Biochemist: The target is the FAD assembly factor SdhE from Gammaproteobacteria: MSDDATLRRLQWRCRRGMKELDQLLCRFLEQRWADAEADERQHFESLLACEDDQLWRWFLGREAVTDPEHRAIVERILELA

The starting nanobody, numbered sequentially along its chain, is: QVQLVESGGGLVQAGGSLRLSCAASGSTISKLVIGWYRQAPGKERELVAAINLSIDLTYYADSVKGRFTISRDNAKNTVYLQMNSLKPEDTAVYYCAATHPLTGTSYWGQGTQVTVSS

Predicted complex (target, then binder):
């Protein structure tokens, strides 16, 4: 799959129907994906597999992020702000 | 570490407005999620509005959307809740909480009473 096709697929997956979450996830793709190392890219794709309610609870601090892979990418996304 | 003090509560007639303040001291809250919670007698505490200050992500409960607005003043290390079009069902003790989004560690204020008369 070409890098362009991969990026378009990920952009589609970032559009989950919640405006605030969409903007947050798309920011990572816009700002960091091109320069991210393979493990960080894999962590981001794993994050996209999570339910919207779970992502919301993490980013609003309603639930601690205990899984190390998810914690790493959540922390990275928080650093982009 | 972080101490929170709520203010701005009081008695107000239905349809009126109040602005709550959550002033933080001890350290900056710029990397935290600030939430306004409320608890009416006999009910569980519920999240009303929140802001993740590092990414400007805001949340409002459906019951308050369009009526309440959360905002911040970074220079004063303070978060506000503007409450408009108040209803008797908004009567509760309102708490400010600061939460670290990765660990879930939370700091709570002592609460401020809001009473809305019909």
């Amino acid at each position: 799959m070409s890098d362009d096709a991969t990026l378009r697929r990920l952009q589609w997956r970032c559009r989950r129907g919640m405006k605030e979450l969409d903007q947050l996830l798309c920011r990572f793709l816009e700002q960091r994906w091109a320069d991210a190392e393979a493990d960080e890219r894999q962590h981001f794709e794993s994050l996209l597999a999570c339910e919207d309610d779970q992502l919301w609870r993490w980013f609003l601090g309603r639930e601690a992020v205990t899984d190390p892979e998810h914690r790493a990418i959540v922390e990275r996304i928080l650093e982009l702000a | 570490q972080v101490q929170l003090v709520e203010s701005g509560g009081g008695l107000v007639q239905a349809g009126g407005s109040l602005r709550l303040s959550c002033a933080a001291s001890g350290s900056t809250i710029s990397k935290l999620v600030i939430g306004w919670y409320r608890q009416a007698p006999g009910k569980e505490r519920e999240l009303v509005a929140a802001i993740n200050l590092s990414i400007d992500l805001t949340y409002y409960a459906d019951s308050v959307k369009g009526r309440f607005t959360i905002s911040r003043d970074n220079a004063k290390n303070t978060v506000y809740l503007q409450m408009n079009s108040l209803k008797p069902e908004d009567t509760a003790v309102y708490y400010c909480a600061a939460t670290h989004p990765l660990t879930g560690t939370s700091y709570w204020g002592q609460g401020t009473q809001v009473t809305v008369s019909s």

Structural biologist: None of these binders has been made or assayed, so every structure and binding effect is a prediction.

Biochemist: Should Ile55Val + Gly104Leu go into affinity maturation?

Structural biologist: Yes, it is predicted to boost binding greatly. In CDR2, Ile55 rests against target Leu24, Phe59 and Leu78; the shorter valine keeps both leucines and trades Phe59 for Arg27. In CDR3, Gly104 only grazes target Ala64, whereas leucine lies across Gly61, Glu63 and Ala64. Binder Leu102 also gains packing and a backbone hydrogen bond with target Arg71. Covering more surface plausibly helps, though neither mutation can be credited alone. This variant becomes the parent sequence.

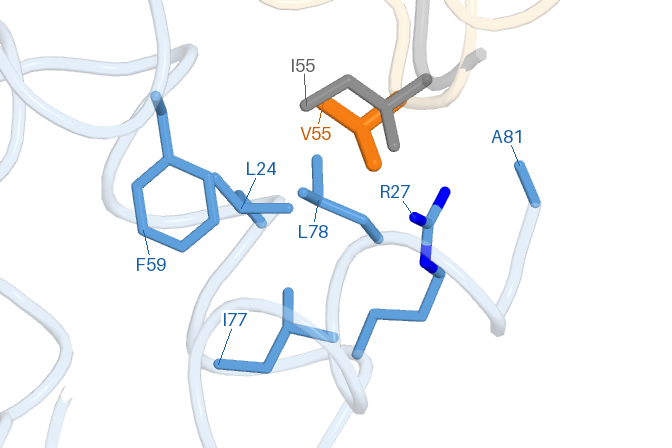
Ile55Val near target Leu24, Arg27, Phe59 and Leu78, with the old side chain gray, the new one orange and target residues blue. Only one of the repeated predictions is pictured each time, with dashes for its possible hydrogen bonds; the discussion ignores those that don't recur across predictions.

Biochemist: How does predicted affinity change with Asp56Ala + Leu102Val?

Structural biologist: It falls sharply. Binder Asp56 has no stable contact, and alanine merely brushes target Glu20. Val102 still meets target Arg71 and Glu75, but loses the leucine's contact with Leu78 and its backbone hydrogen bond to Arg71. Those losses may matter with so little gained in return. The parent sequence stays.

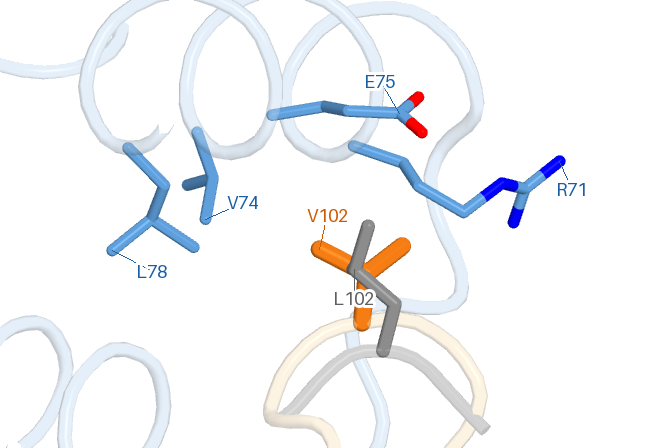
Leu102Val beside target Arg71, Val74, Glu75 and Leu78.

Biochemist: Imagine the parent sequence with Ser54Met + Leu57Phe + Leu102Val + Leu104Tyr. How would it compare?

Structural biologist: Its predicted affinity is much lower. In the parent, binder Leu57 sits among target Glu20, Trp56, Phe59 and Leu60, Ser54 is peripheral, and Leu102 and Leu104 anchor CDR3. Aromatic rings at 57 and 104 might fit poorly, but the variant has no reliable pose from which to judge.

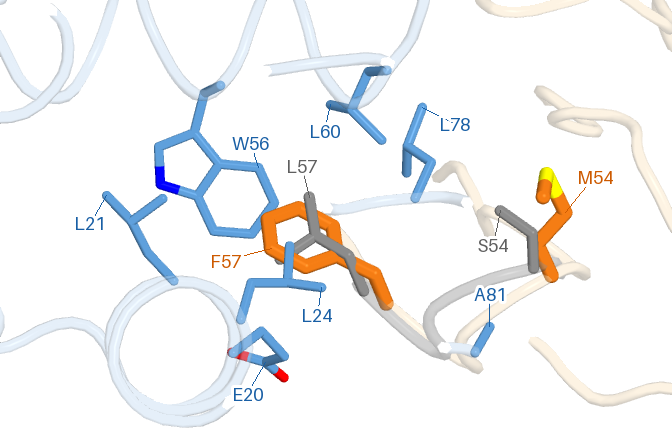
Leu57Phe and Ser54Met with target Glu20, Leu24, Trp56, Leu60 and Ala81.

Biochemist: True or false: Thr28Gly + Asn52Leu + Asp56Ala + Leu102Val would favor binding.

Structural biologist: True, as modelled. In CDR2, Asn52 gives up a hydrogen bond to the backbone of target Phe59, and leucine instead nestles against the hydrophobic Leu24 and Leu78. Val102 meets target Arg71, Val74 and Glu75, while Ala56 skims Glu20. Nearby contacts rearrange: binder Thr58 gains a backbone hydrogen bond to target Trp56, Val55 trades Leu78 for Glu20, Tyr59 trades Leu60 for Arg62, and Leu57 leaves Phe59.

Asp56Ala + Leu102Val fared badly by itself, so the other pair makes the difference. Position 28 in CDR1 has no steady contact before or after, which suggests Leu52, perhaps because it covers the target Leu78 that Val102 no longer reaches. All four mutations enter the parent sequence.

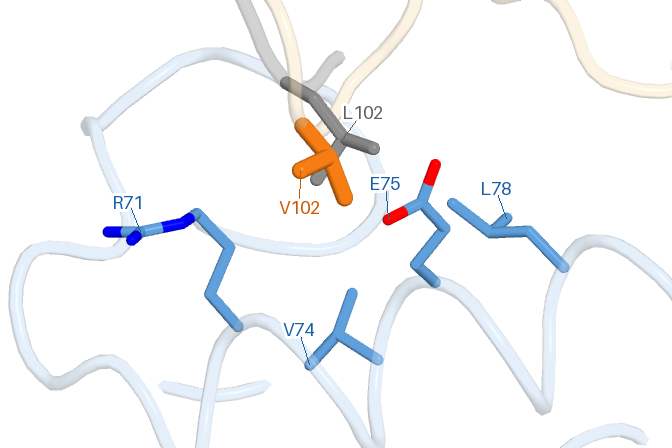
Leu102Val with target Arg71, Val74, Glu75 and Leu78.

Biochemist: Is binding impaired by Val33Pro + Ser54Arg?

Structural biologist: Yes, severely in the prediction. Val33 in CDR1 normally leans on target Leu60, while Ser54 lightly touches Leu24, Arg27 and Ala81. Proline removes a backbone hydrogen-bond donor and could distort the strand, but no credible complex emerges to show it.

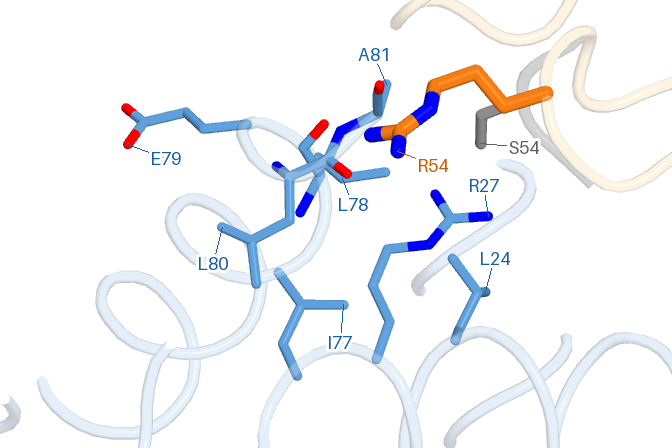
Ser54Arg, laid onto the parent's pose, near target Arg27, Leu78, Glu79 and Ala81.

Biochemist: Is Ser54Arg + Val55Phe worth carrying forward?

Structural biologist: No, it is expected to undermine binding. Arg54 only skirts the target's end, Leu78 to Ala81. Phe55 exchanges valine's contact with target Glu20 for Arg27 and Leu78, keeping Leu24. Binder Leu52 loses both target leucines, so the ring may be displacing a useful neighbor. Since Arg54 permits a pose here, Val33Pro looks the likelier problem in the previous variant.

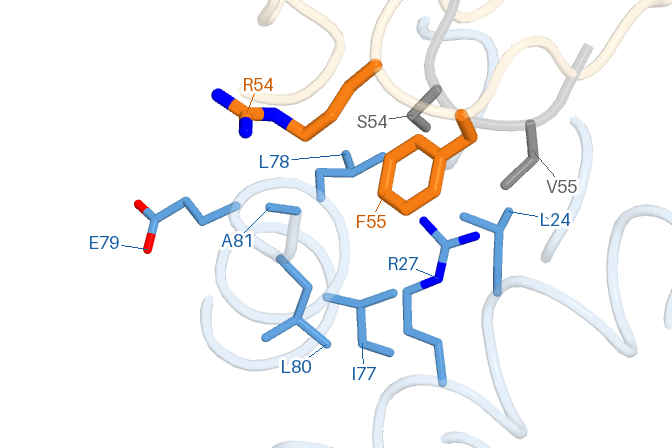
Val55Phe and Ser54Arg beside target Leu24, Arg27, Leu78 and Glu79.

Biochemist: Describe the change in predicted affinity from Ser54Met + Val55Thr + Leu57Val + Leu104Ile.

Structural biologist: It drops. The pose shifts, with Met54 reaching target Glu79, Thr55 making a backbone hydrogen bond to Arg27, and Ile104 adding Glu63. However, Val57 leaves target Met18, Trp56 and Leu60 for Gln23 and Leu24, keeping only Glu20. Binder Thr58 loses its hydrogen bond and Leu52 loses target Leu78. The new contacts apparently do not repay the lost hold around target Trp56.

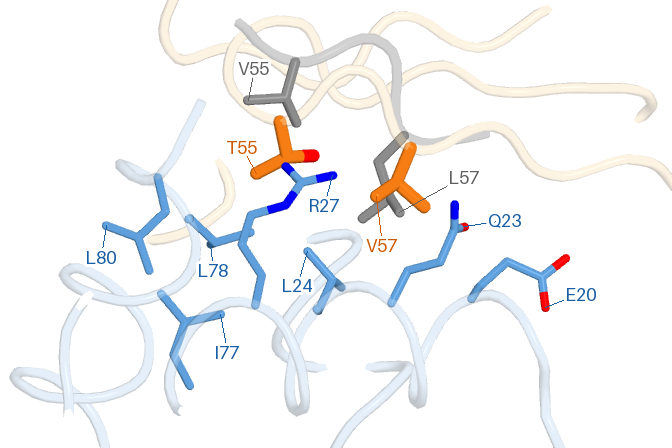
Leu57Val and Val55Thr, with the old binder laid onto the new pose, near target Glu20, Gln23, Leu24 and Arg27.

Biochemist: How would a version differing only by Val55Leu + Pro101Leu compare?

Structural biologist: Its computed affinity is far below the parent's. Val55 fits against target Glu20 and Leu24, and Pro101 in CDR3 against Phe59 and Leu78. Leucine keeps both sites hydrophobic, but adds bulk and removes proline's restraint on the loop. Either could matter, as the binder's placement becomes uncertain.

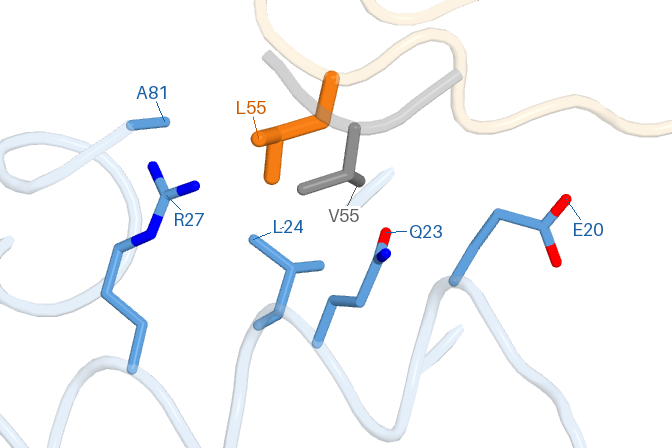
Val55Leu near target Glu20, Gln23, Leu24 and Arg27.

Biochemist: True or false: Val33Thr + Ala56Thr + Tyr59Asn + Val102Thr would help binding.

Structural biologist: False; it is predicted to disfavor binding strongly. The threonines put hydroxyls where the binder's valines meet target Leu60 and Val74, and beside Glu20. Asparagine removes the ring that binder Tyr59 lays against target Trp56 and Arg62. Making these contacts polar could be costly, although there is no dependable structure to confirm that.

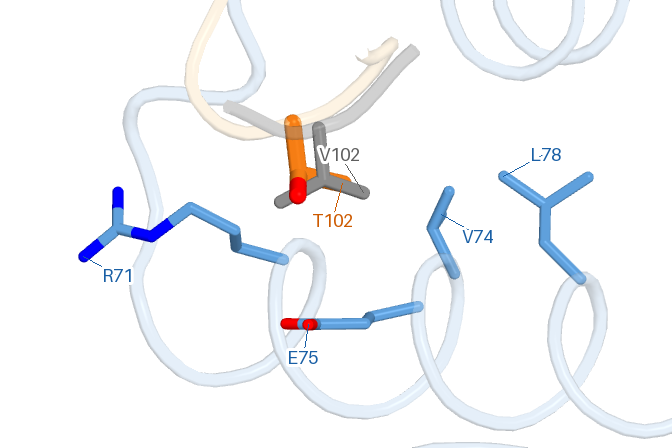
Val102Thr beside target Arg71, Val74, Glu75 and Leu78.

Biochemist: Does Lys31Ser + Val33Leu impair binding?

Structural biologist: Yes, heavily, according to the model. In CDR1, Lys31 only grazes target Leu78 and Glu79, though its charge may complement the glutamate. Leucine is longer than Val33 and might crowd target Leu60. With the binding mode unresolved, I cannot separate the two.

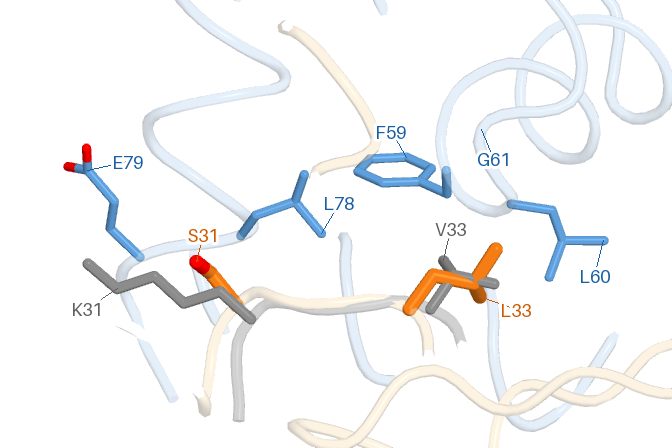
Val33Leu and Lys31Ser with target Phe59, Leu60, Leu78 and Glu79.

Biochemist: Should Ser54Gly + Val102Pro go into the maturation round?

Structural biologist: No, predicted binding suffers greatly. Glycine loosens CDR2 at a spot with only glancing contacts, while proline constrains CDR3 where Val102 lies on the target helix bearing Arg71, Val74 and Glu75. Altered loop shapes are a possible cause, but the variant finds no convincing pose.

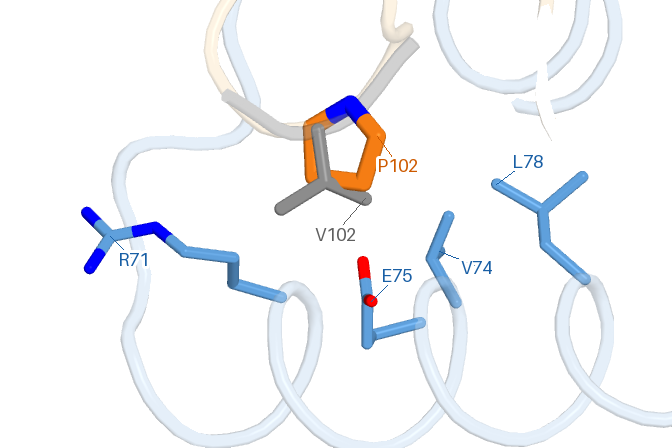
Val102Pro near target Arg71, Val74, Glu75 and Leu78.

Biochemist: What happens to predicted affinity with Leu52Ile + Val55Pro + Tyr59Phe + Pro101Tyr?

Structural biologist: It falls steeply. Ile52 changes the branching against target Leu24 and Leu78, and Phe59 on the binder drops a hydroxyl from the ring that meets target Trp56 and Arg62. Adding a proline to CDR2 and replacing the one against target Phe59 seem more disruptive, but the docking is too uncertain to assign blame.

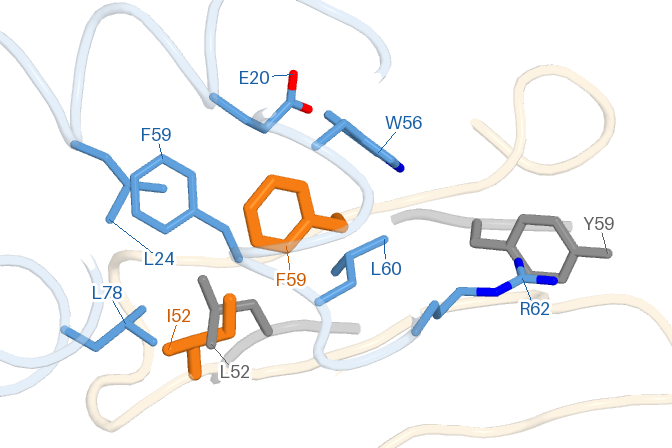
Leu52Ile and Tyr59Phe with target Leu24, Trp56, Arg62 and Leu78.

Biochemist: Suppose the parent sequence carries Ile51Val + Val55Tyr + Pro101Leu + Val102Trp. How does it compare?

Structural biologist: Much weaker binding is expected. Ile51 in CDR2 hardly reaches target Leu60, but the other mutations enlarge compact residues already seated against target Leu24, Phe59 and Val74. Crowding is a reasonable guess, with no trustworthy pose to check it against.

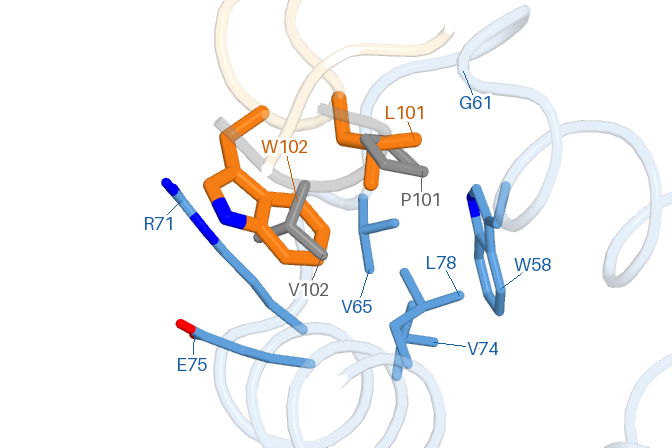
Val102Trp and Pro101Leu near target Trp58, Arg71, Val74 and Leu78.

Biochemist: True or false: Ser54Val + Leu57Trp would favor binding.

Structural biologist: False; the prediction is weaker binding. Val54 settles against target Ala81, and Trp57 keeps leucine's partners while adding target Leu21, Leu24 and Phe59. Meanwhile, binder Leu52 trades target Leu24 for Phe59, and Thr58 loses its backbone hydrogen bond to target Trp56. Broader contact may not compensate for disturbing those neighbors.

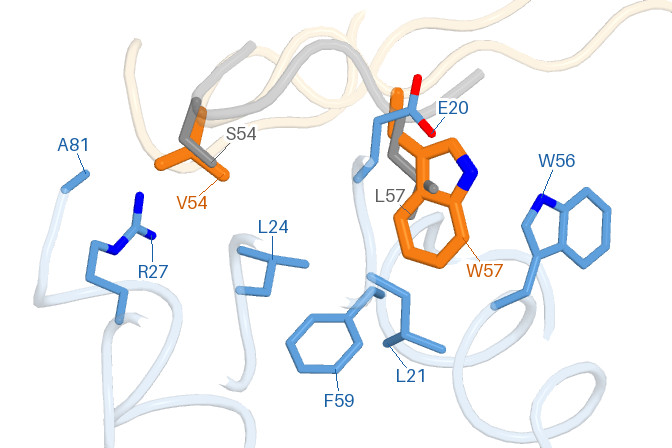
Leu57Trp and Ser54Val with target Glu20, Leu21, Leu24, Trp56, Phe59 and Ala81.

Biochemist: Would Val33Thr + Ser54Asn + Leu57Phe + Pro101Ser impair binding?

Structural biologist: Yes, the computed loss is large. Thr33 and Ser101 put polar groups where the parent meets target Leu60, Phe59 and Leu78, Phe57 adds bulk near Trp56, and Asn54 alters the rim. Lost hydrophobic fit could contribute, but no well-defined complex shows the new contacts.

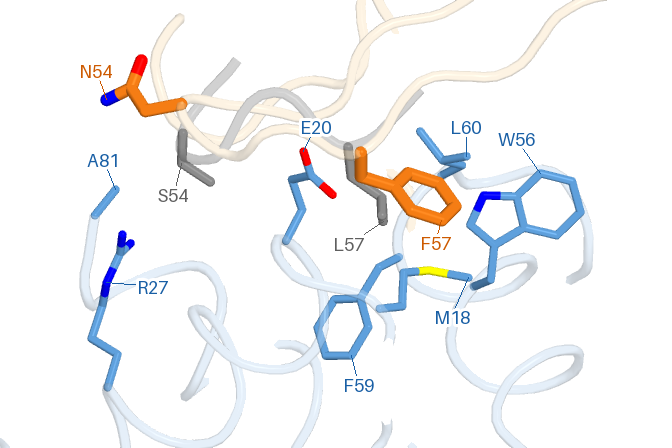
Leu57Phe and Ser54Asn, laid onto the parent's pose, near target Glu20, Arg27, Trp56 and Leu60.

Biochemist: Should we adopt Leu52Phe + Val102His?

Structural biologist: No, it seems to weaken binding in the model. Phe52 keeps target Leu78 but leaves Leu24 for Trp56, Phe59 and Leu60. His102 hydrogen-bonds to target Glu75 while giving up Arg71 and Val74. The pose moves, and although binder Ser54 gains a hydrogen bond to the backbone of target Leu78, Val33 and Val55 lose their packing. The new polar bonds appear not to offset that.

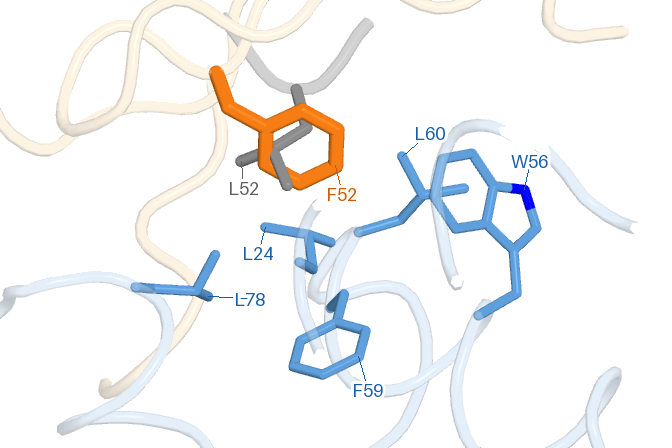
Leu52Phe among target Leu24, Trp56, Phe59, Leu60 and Leu78.

Biochemist: Describe the predicted effect of Val55His + Leu57Ile + Thr58Leu + Tyr59Val.

Structural biologist: Affinity is predicted to plunge. This rewrites the CDR2 stretch spanning target Glu20, Leu24, Trp56 and Arg62. Thr58 bonds through its backbone, which leucine could in principle preserve, but the neighboring shapes all change and the tyrosine ring disappears. The variant cannot be placed reliably, so the cause stays open.

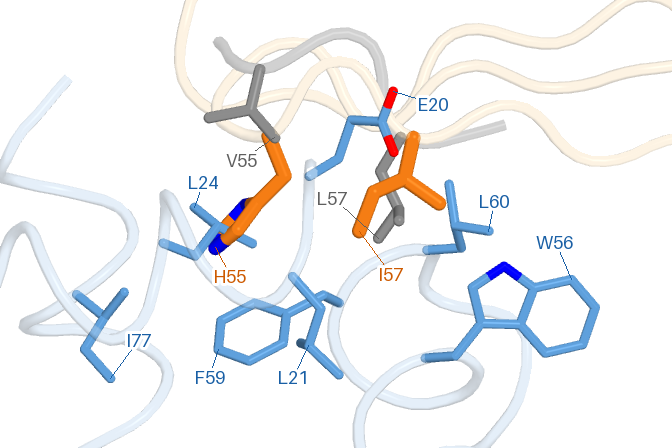
Val55His and Leu57Ile, laid onto the parent's pose, near target Glu20, Leu24, Trp56 and Leu60.

Biochemist: Imagine changing only Val33Phe + Val102Leu. How would affinity compare?

Structural biologist: It is predicted to be far lower, and no clear pose survives. Leu102 sat well against target Arg71 and Glu75 in an earlier parent, so I suspect the bulky Phe33 facing target Leu60. Still, leucine's fit at 102 may depend on the rest of the binder.

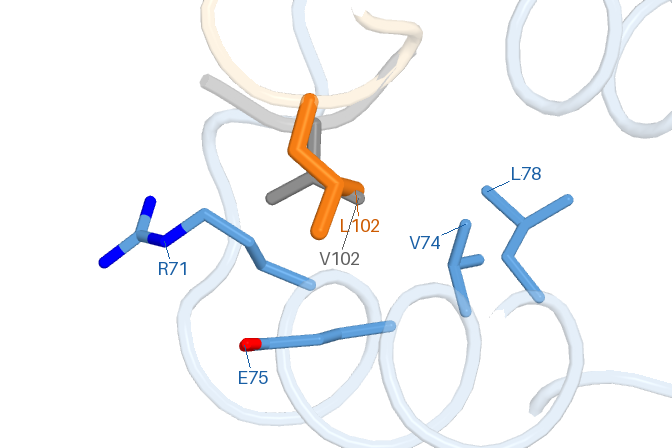
Val102Leu beside target Arg71, Val74, Glu75 and Leu78.

Biochemist: True or false: Val33Ala + Leu52His + Pro101Leu + Leu104Glu would favor binding.

Structural biologist: False; it is expected to hurt binding badly. Ala33 offers less to target Leu60, His52 brings polarity to Leu24 and Leu78, and Leu101 loses proline's rigidity. Glu104 puts a charge against target Gly61 and Ala64, near the acidic Glu63. All are plausible liabilities, though the modelled complex is too doubtful to distinguish them.

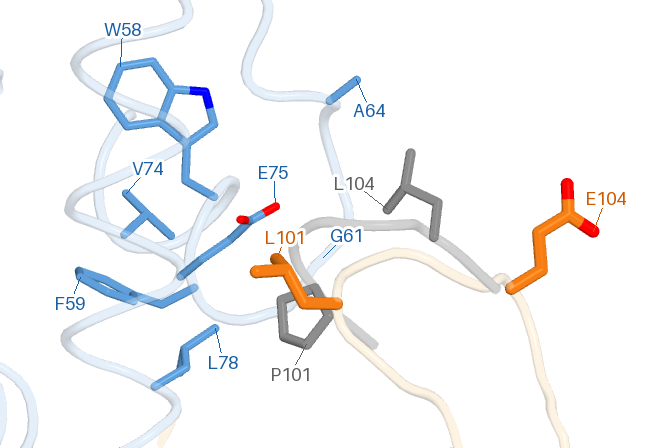
Pro101Leu and Leu104Glu near target Phe59, Gly61, Ala64 and Leu78.

Biochemist: Which design comes out best overall?

Structural biologist: The one carrying Thr28Gly + Asn52Leu + Ile55Val + Asp56Ala + Leu102Val + Gly104Leu. It is predicted to bind far better than the starting nanobody, with moderate confidence in its interface. Its sequence is: QVQLVESGGGLVQAGGSLRLSCAASGSGISKLVIGWYRQAPGKERELVAAILLSVALTYYADSVKGRFTISRDNAKNTVYLQMNSLKPEDTAVYYCAATHPVTLTSYWGQGTQVTVSS

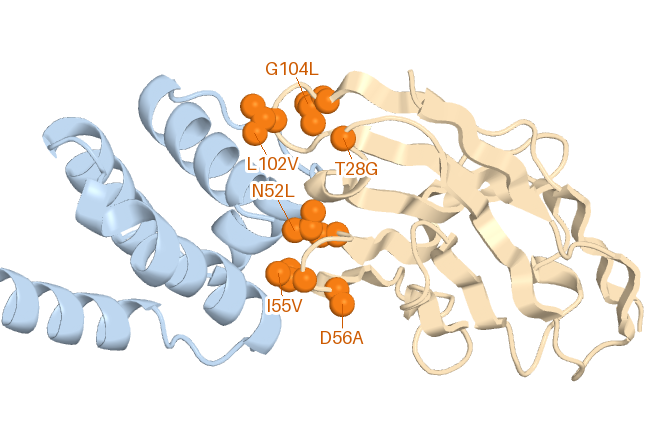
The whole final complex, with the target pale blue, the binder pale orange and side chains that differ from the start as orange spheres.

Biochemist: So what does this target want from a binder?

Structural biologist: The predictions favor modestly sized hydrophobic side chains over its exposed leucines and aromatics. In CDR2, that means Leu52 against target Leu24 and Leu78, Val55 against Glu20 and Leu24, and Leu57 against Met18, Glu20, Trp56 and Leu60. Binder Thr58 adds a backbone hydrogen bond to target Trp56, and Tyr59 lays its ring against Trp56 and Arg62. In CDR3, they favor Pro101 against target Phe59 and Leu78, Val102 against Arg71, Val74 and Glu75 when Leu52 accompanies it, and Leu104 over Gly61 and Ala64. In CDR1, Val33 covers target Leu60.

They argue against replacing binder Val33 or Pro101, since every such variant loses a dependable pose. They also disfavor aromatics at binder positions 52, 55 and 57, new prolines, and polar substitutions at hydrophobic contacts. Every variant combines mutations, so these preferences are inferences, but added bulk or a new hydrogen bond does not appear to pay when it unseats neighboring contacts.